The target is a bacterial protein tyrosine phosphatase, an enzyme that removes phosphate from tyrosine residues. The binding site spans several loops and neighbouring helices, where small hydrophobic patches lie among charged side chains.

Target sequence: MSTEPKIRILYLCTGNSCRSQMAEAWTNHLKGHLIEARSAGVTPHGLDPGAVKAMAEAGLDISGQSSKDVDTLEHLEFDYVITLCDNAQRACPVFPAKTRVLHLPFDDPPRLAASARTEEEAMMHYRRVRDEIKAFVEKLPEVLTRDE

The starting design is a helical minibinder of 94 residues: MTREEKAKEGEEILKLIKEDPEKAEELAKELAKHIKSKKELKELIDDLIEAYKKIFPNAGRKYNPETAGPEQKLYHTALHGIIDLLIDLYLKNQ

The two are predicted to dock like this:
């Protein structure tokens, strides 16, 4: 006899550099007994050191996570796919009918931080989005199955 | 535009973003019009990363935030931000 199978969630953003990495880490940390989370991008371009720093400040080490193309995960089955920006929703590949695709956009920290003149200014954007994603993850899994 | 011209424009955007973000965004919008395929987008991203590594030669392996100086950290953040902007603009043009 095995435990109940975990809910499988894919977090999808464009780059898989920041938001989806944070969401994966928060979900596995806070809800790992219920949820197996992964992340991917439609155009991956590397793990963002700002995301690594922001998550480390919150006690989570994501330096070993990787930025990866959603196409490399096509062999896996997911119960939910959560797109984290408008362009990921637009470019989202087709998933099997049993998979629910949801859209929960968050601001893009490196875009907001691109013009920052100090590291402290830059990191404020990362920390805010980190905490907003944490707050969403704390509502899992109930928020995914809640009736209106 | 040739691949080399796109790469040079991307490097100029990266250098400009801190001093004149509105102009940098205008230049990114114009550059994105010249990206005709996902392959060309990936080439530009790779070329931007290489340009960043040439500016900060100690970054030629993995970026290490524990040893990077303040200027390098700001440019690394800007690199990711400009790449995300270019991807967003490319996808909107499709």
């Amino acid at each position: 006899m095995s435990t109940e199978p975990k809910i499988r969630i894919l977090y999808l953003c464009t780059g898989n550099s920041c938001r989806s990495q944070m969401a994966e880490a928060w979900t596995n940390h806070l809800k790992g007994h219920l949820i197996e989370a992964r992340s991917a991008g439609v155009t991956p371009h590397g793990l963002d050191p700002g995301a690594v720093k922001a998550m480390a400040e919150a006690g989570l080490d994501i330096s070993g996570q990787s930025s990866k193309d959603v196409d490399t995960l096509e062999h896996l089955e997911f119960d939910y796919v959560i797109t984290l920006c408008d362009n990921a929703q637009r470019a989202c590949p087709v998933f099997p009918a049993k998979t629910r695709v949801l859209h929960l956009p968050f601001d893009d920290p490196p875009r907001l931080a691109a013009s920052a003149r100090t590291e402290e200014e830059a990191m404020m954007h990362y920390r805010r989005v980190r905490d907003e994603i944490k707050a969403f993850v704390e509502k899992l899994p109930e928020v995914l199955t809640r009736d209106e | 535009m040739t691949r080399e011209e796109k790469a040079k424009e991307g490097e100029e955007i990266l250098k400009l973003i801190k001093e004149d973000p509105e102009k940098a965004e205008e230049l990114a919008k114009e550059l994105a019009k010249h990206i005709k395929s996902k392959k060309e987008l990936k080439e530009l991203i790779d070329d931007l990363i290489e340009a960043y590594k040439k500016i900060f030669p100690n970054a030629g392996r993995k970026y290490n935030p524990e040893t990077a100086g303040p200027e390098q950290k700001l440019y690394h953040t800007a690199l990711h931000g400009i790449i995300d902007l270019l991807i967003d603009l490319y996808l909107k043009n499709q």

Binder helix 4 supplies most of the interface, running from target P49 and E119, past target H45, to target N87. Binder helix 1 meets target residues A114 to R117. Below, target residues are always labelled as such, and all others belong to the binder. Every structure and outcome here is a computer prediction, with binding judged from a modelled interface rather than measured. Each step alters the baseline, meaning the best design so far.

## Step 1: I17L+D84Q

This pair scores below the starting design. In the baseline, I17 rests against target A114 and S115, while D84 hydrogen-bonds to target H45 near the acidic target D108. Glutamine should ease that charge repulsion but may disturb the hydrogen bond. The variant cannot be placed reliably, so either substitution could be responsible.

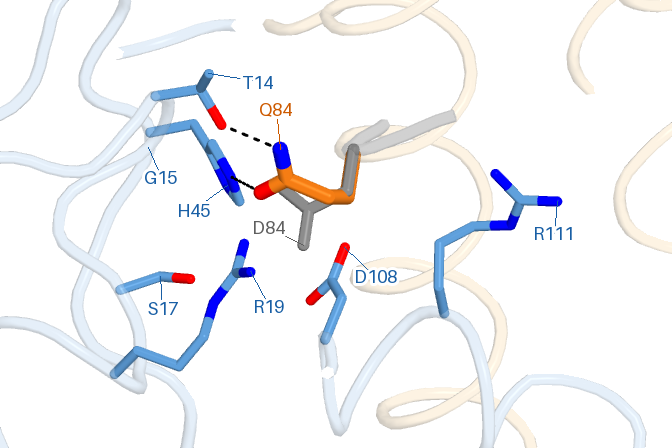
D84Q near target H45, D108 and R111, with the old side chain gray, the new one orange and target residues blue. The close-ups each come from a single predicted structure, whose polar contacts are dashed; the text follows the consensus of the predictions, so the two can differ.

## Step 2: H76V+L91Q

Predicted affinity is far lower. On helix 4, H76 normally leans on target P49, and L91 on target N87. Valine is shorter and less suited to helices, and glutamine is more polar than leucine, so the helix may loosen at two distant points.

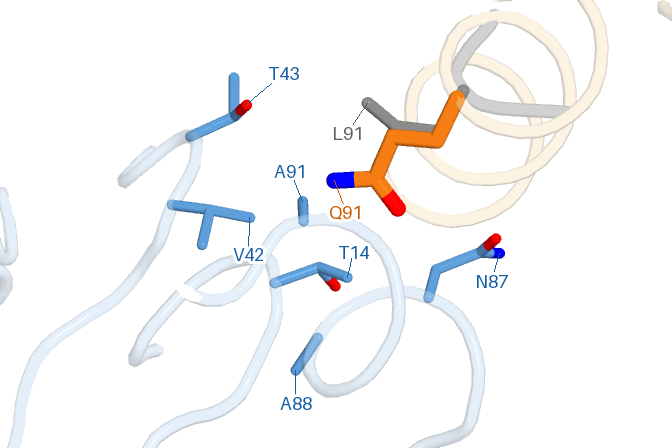
L91Q, overlaid on the baseline pose, near target T14, N87 and A91.

## Step 3: K18Y+L74Y+I87Q+K92Y

These four substitutions score far below the baseline. Beforehand, K18 and L74 both contact target R117, I87 lies against target T14 and T43, and K92 only grazes the surface. A polar residue at 87 could weaken the packing, and three new rings could crowd the interface, but the effects cannot be separated.

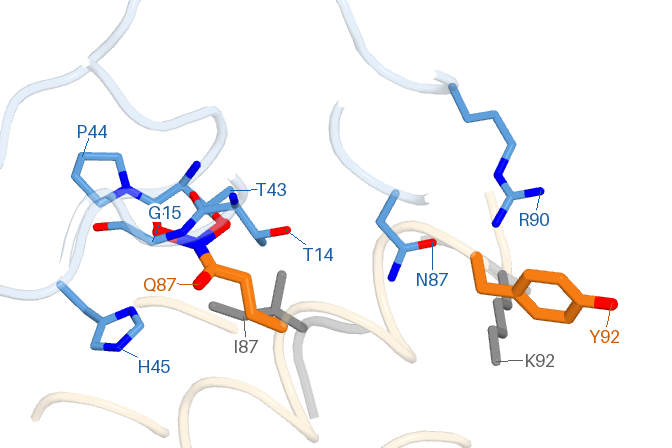
I87Q and K92Y with target T14, T43, N87 and R90.

## Step 4: G10K+H80W

The result is a much lower predicted affinity. H80, midway along helix 4, hydrogen-bonds to target H45 and nestles against target G46, D48 and P110. G10, in helix 1, has no lasting contact with the target. Tryptophan might disrupt the central contacts, or lysine the binder's own fold; no dependable structure settles which.

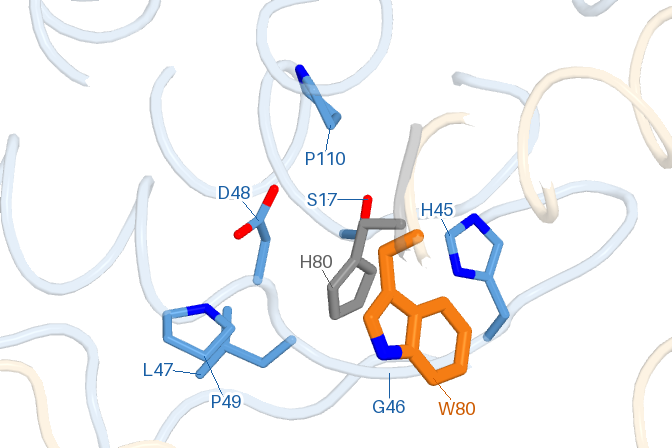
H80W, superimposed on the baseline pose, beside target H45, G46, D48 and P110.

## Step 5: E19R

This single charge reversal scores below the baseline. E19, in helix 1, only brushes target R117, so direct contacts explain little. Repulsion between the two arginines is plausible, since charges act beyond touching distance.

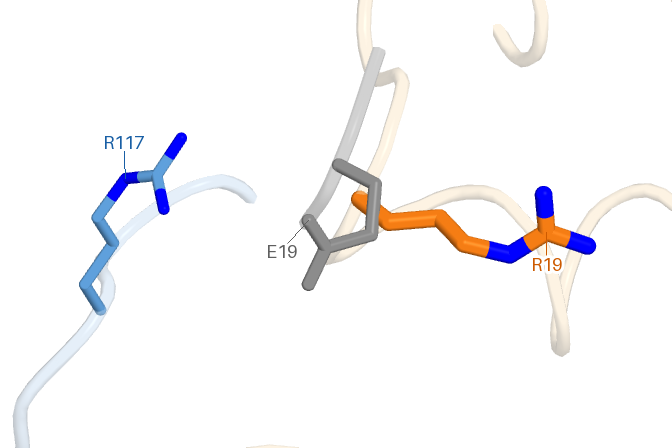
E19R beside target R117.

## Step 6: I17L+L74F+H80N+G81V

Predicted affinity falls sharply. The substitutions remove the H80 ring from target H45 and reshape two hydrophobic contacts along target A114 to T118. G81 sits just within reach of target P110, R111 and A114, where valine might prevent helix 4 from lying close, though this is untested alone.

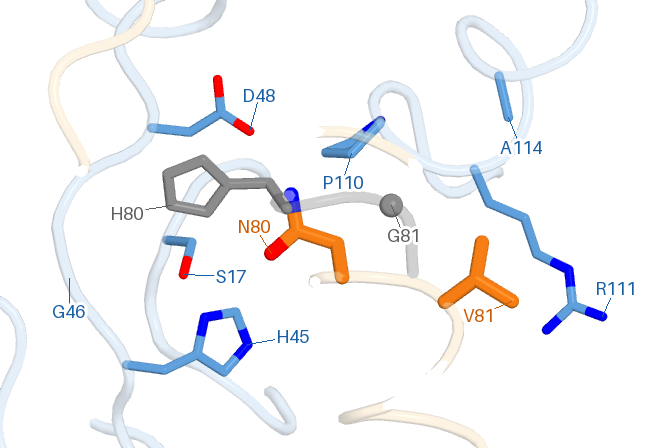
H80N and G81V among target H45, P110, R111 and A114.

## Step 7: P21N+L74D+L85Y+D88T

The variant scores below the baseline. Originally, P21 in helix 2 touches target S115, and L74 lies along target R117 and T118. Target R111 is held by both L85 packing and a D88 salt bridge. Threonine cannot form that bridge, and aspartate at 74 gives up hydrophobic surface; either could contribute.

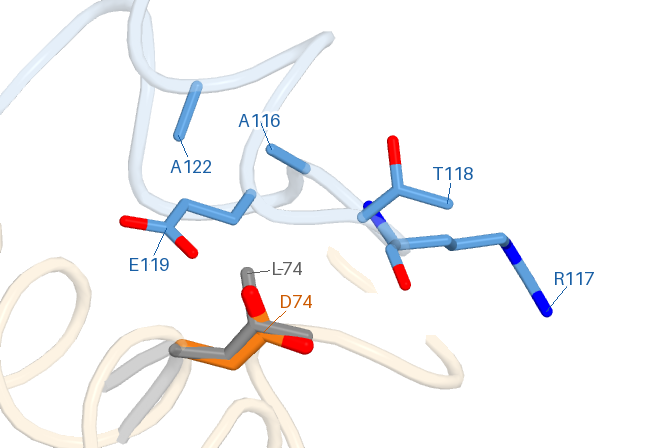
L74D, placed on the baseline pose, near target R117, T118 and E119.

## Step 8: K38I+A78N

Together these lower the predicted affinity. K38, in helix 3, donates a hydrogen bond to the backbone of target V42, which an isoleucine side chain cannot do. A78, in helix 4, sits against target A114, where asparagine may be too large.

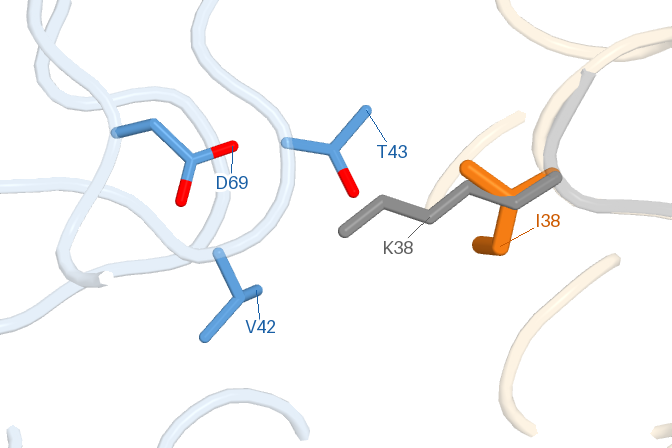
K38I, overlaid on the baseline pose, near target V42, T43 and D69.

## Step 9: A78V

On its own, A78V scores far below the baseline. The alanine methyl meets target A114, and valine adds just two carbons. So large a penalty suggests a tight fit with no room for branching, perhaps compounded by valine's weaker preference for helices.

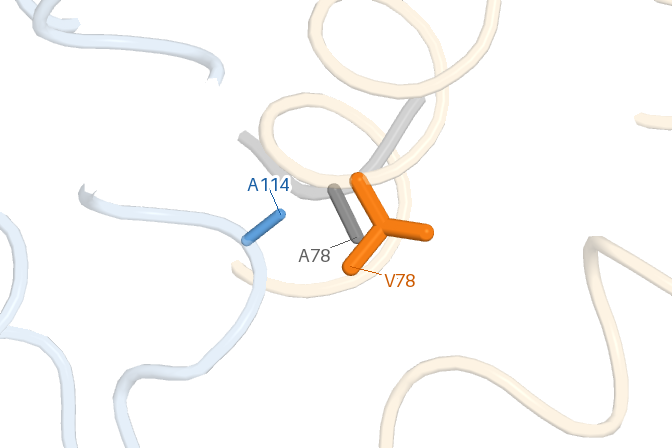
A78V facing target A114.

## Step 10: I17A+E19I+K73H+H80R

Predicted affinity is lower with this set. Alanine shortens the reach of position 17 toward target A114 and S115, and isoleucine removes an acid near target R117. Histidine probably forfeits the K73 salt bridge to target E119, while arginine replaces the ring beside target H45. Their individual costs are unknown.

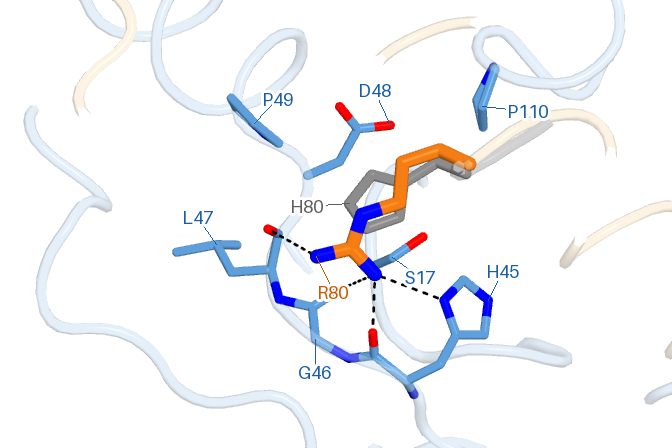
H80R with target H45, G46, D48 and P110.

## Step 11: H80W+D84S

This pair scores about level with the baseline and is not carried forward. Both hydrogen bonds to target H45 disappear. In exchange, W80 spreads across target S17 and target H45 through P49, and S84 hydrogen-bonds to target D108 where aspartate had faced a like charge.

Gains and losses appear to cancel. Tryptophan can evidently fit here, which suggests that step 4 suffered from G10K or from pairing W80 with D84.

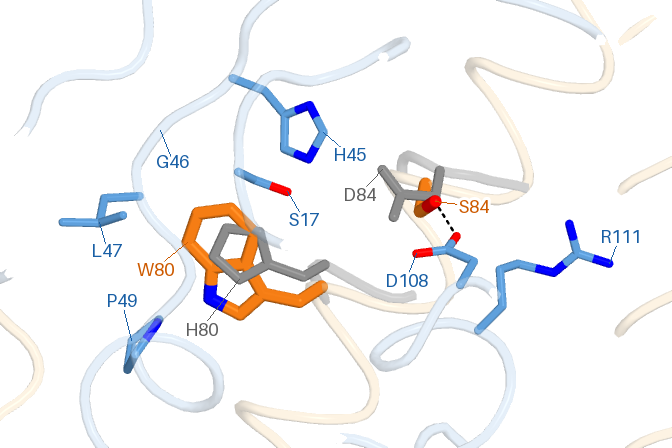
H80W and D84S near target S17, H45, P49 and D108.

## Step 12: L85Q

L85Q scores below the baseline. This helix 4 leucine lies against target R111. Although arginine ends in a charge, its stem is hydrocarbon, and leucine probably covers it better than polar glutamine does.

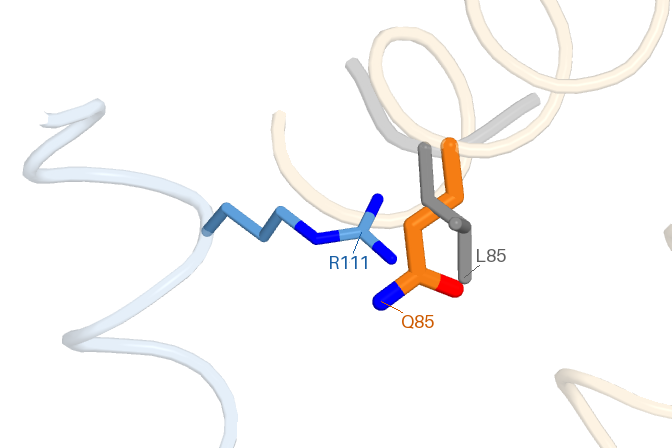
L85Q next to target R111.

## Step 13: K73F

Predicted affinity is far higher, and K73F joins the baseline. The lysine, on helix 4, forms a salt bridge with target E119 but also sits near the positive target K53. Phenylalanine instead settles against target P49, G50, K53, E119 and M123.

The likely explanation is that the ring fills a largely nonpolar hollow while removing a repulsion. An exposed salt bridge competes with water and can be worth less than such packing.

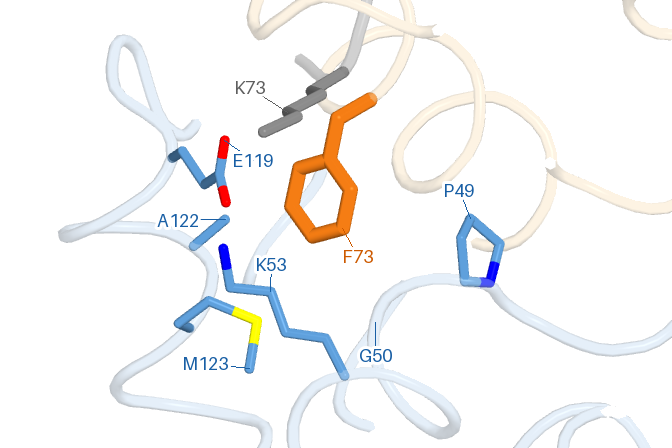
K73F among target P49, G50, K53, E119 and M123.

## Step 14: K18E+K92E

The two reversals score above the K73F baseline, and both are kept. K18 hydrogen-bonds to the backbone of target A113, A114 and A116; E18 gives up those bonds and rests against target R117. Position 92 goes from no steady contact to a light touch on target N87 and R90. Both glutamates lie near target arginines, so better charge matching is a reasonable inference, though neither is tested alone.

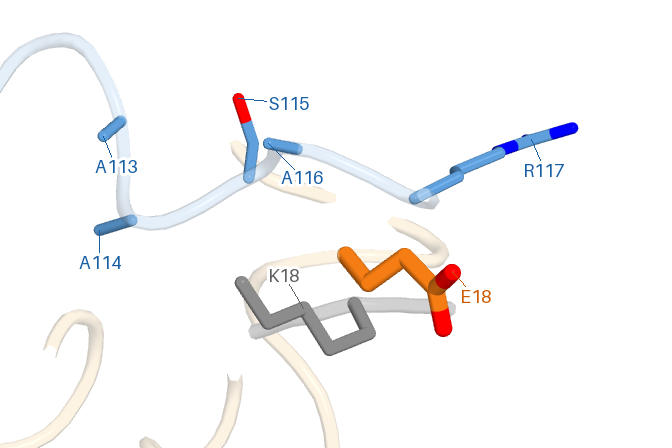
K18E alongside target A113 through R117.

## Step 15: I17M+E25N+I49F+Y63F

Predicted affinity is higher, so all four enter the baseline. Local contacts hardly change: M17 still meets target A114 and S115, and loop residue F63 keeps target P49 while losing target V52. N25 in helix 2 and F49 in helix 3 only skim target R111 and H45, respectively.

Elsewhere, K38 gains a salt bridge to target D69, L41 reaches target T43, and E92 hydrogen-bonds to target N87. The binder may have settled slightly differently, but no single substitution can be credited.

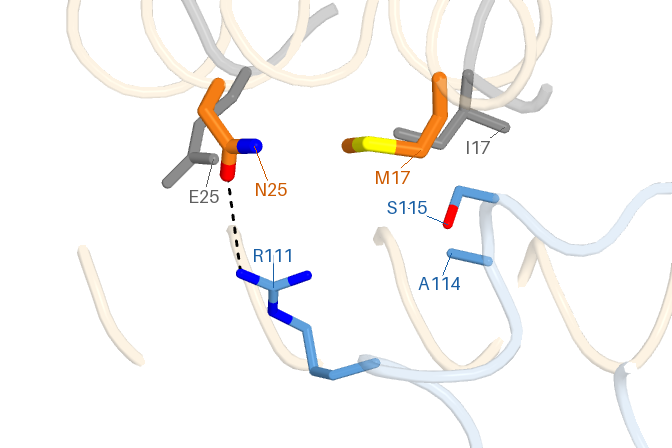
I17M and E25N near target R111, A114 and S115.

## Step 16: T77W

This substitution scores far below the updated baseline. T77 touches target Y126, one helical turn from F73. The variant has no trustworthy modelled position, but tryptophan is probably too bulky for the space beneath helix 4.

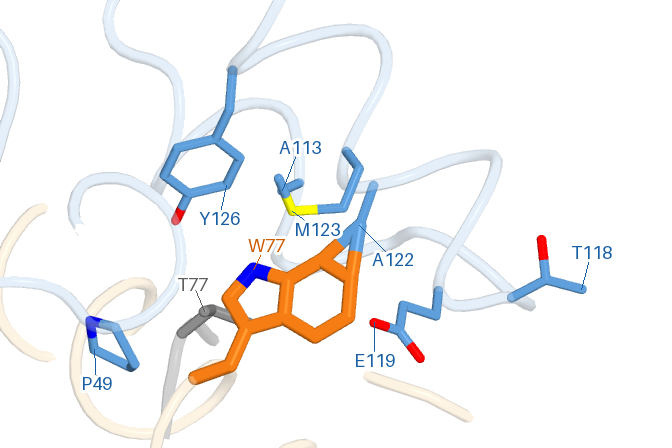
T77W among target P49, A122, M123 and Y126.

## Step 17: F49W+F73A+L85K+L91F

Predicted affinity drops steeply. Alanine removes the ring between target P49 and M123, and lysine puts a positive charge beside target R111. Positions 49 and 91 add bulk near target H45 and N87. Steps 12 and 13 make positions 85 and 73 the likeliest causes, without excluding the others.

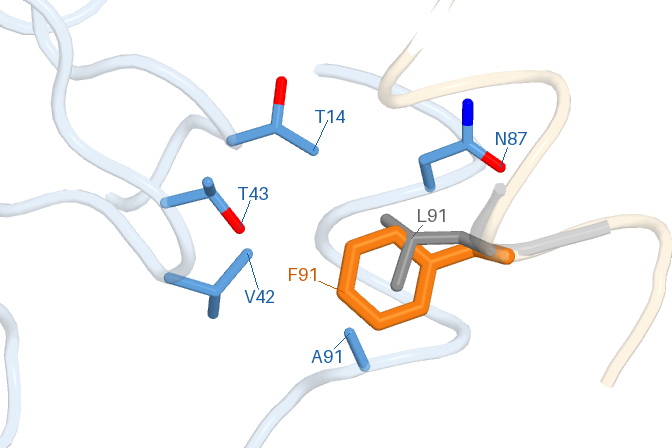
L91F near target T14, N87 and A91.

## What the predictions favor

The best design carries I17M+K18E+E25N+I49F+Y63F+K73F+K92E and scores far above the start.

Final sequence: MTREEKAKEGEEILKLMEEDPEKANELAKELAKHIKSKKELKELIDDLFEAYKKIFPNAGRKFNPETAGPEQFLYHTALHGIIDLLIDLYLENQ

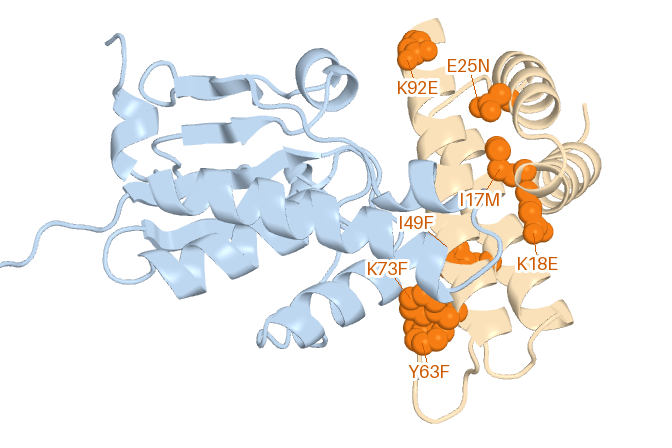
The whole final complex, with the target pale blue, the binder pale orange and side chains that differ from the start as orange spheres.

The predictions favor a closely seated helix 4. The clearest preference is phenylalanine at 73, against the patch around target P49 and M123. Small residues belong next to it, as with T77 and A78. At the centre, H80 and D84 hydrogen-bond to target H45, although W80 with S84 scores similarly. Leucine suits position 85, and combined substitutions give weaker support for keeping H76 and aliphatic side chains at 74, 87 and 91.

Around the edge, the favored design places acids at 18, 19 and 92 near target arginines, K38 by target V42 and D69, and hydrophobic residues at 17 and 63. The predictions argue against added bulk at 77 or 78, a polar side chain at 85, and positive charge facing target K53 or R117.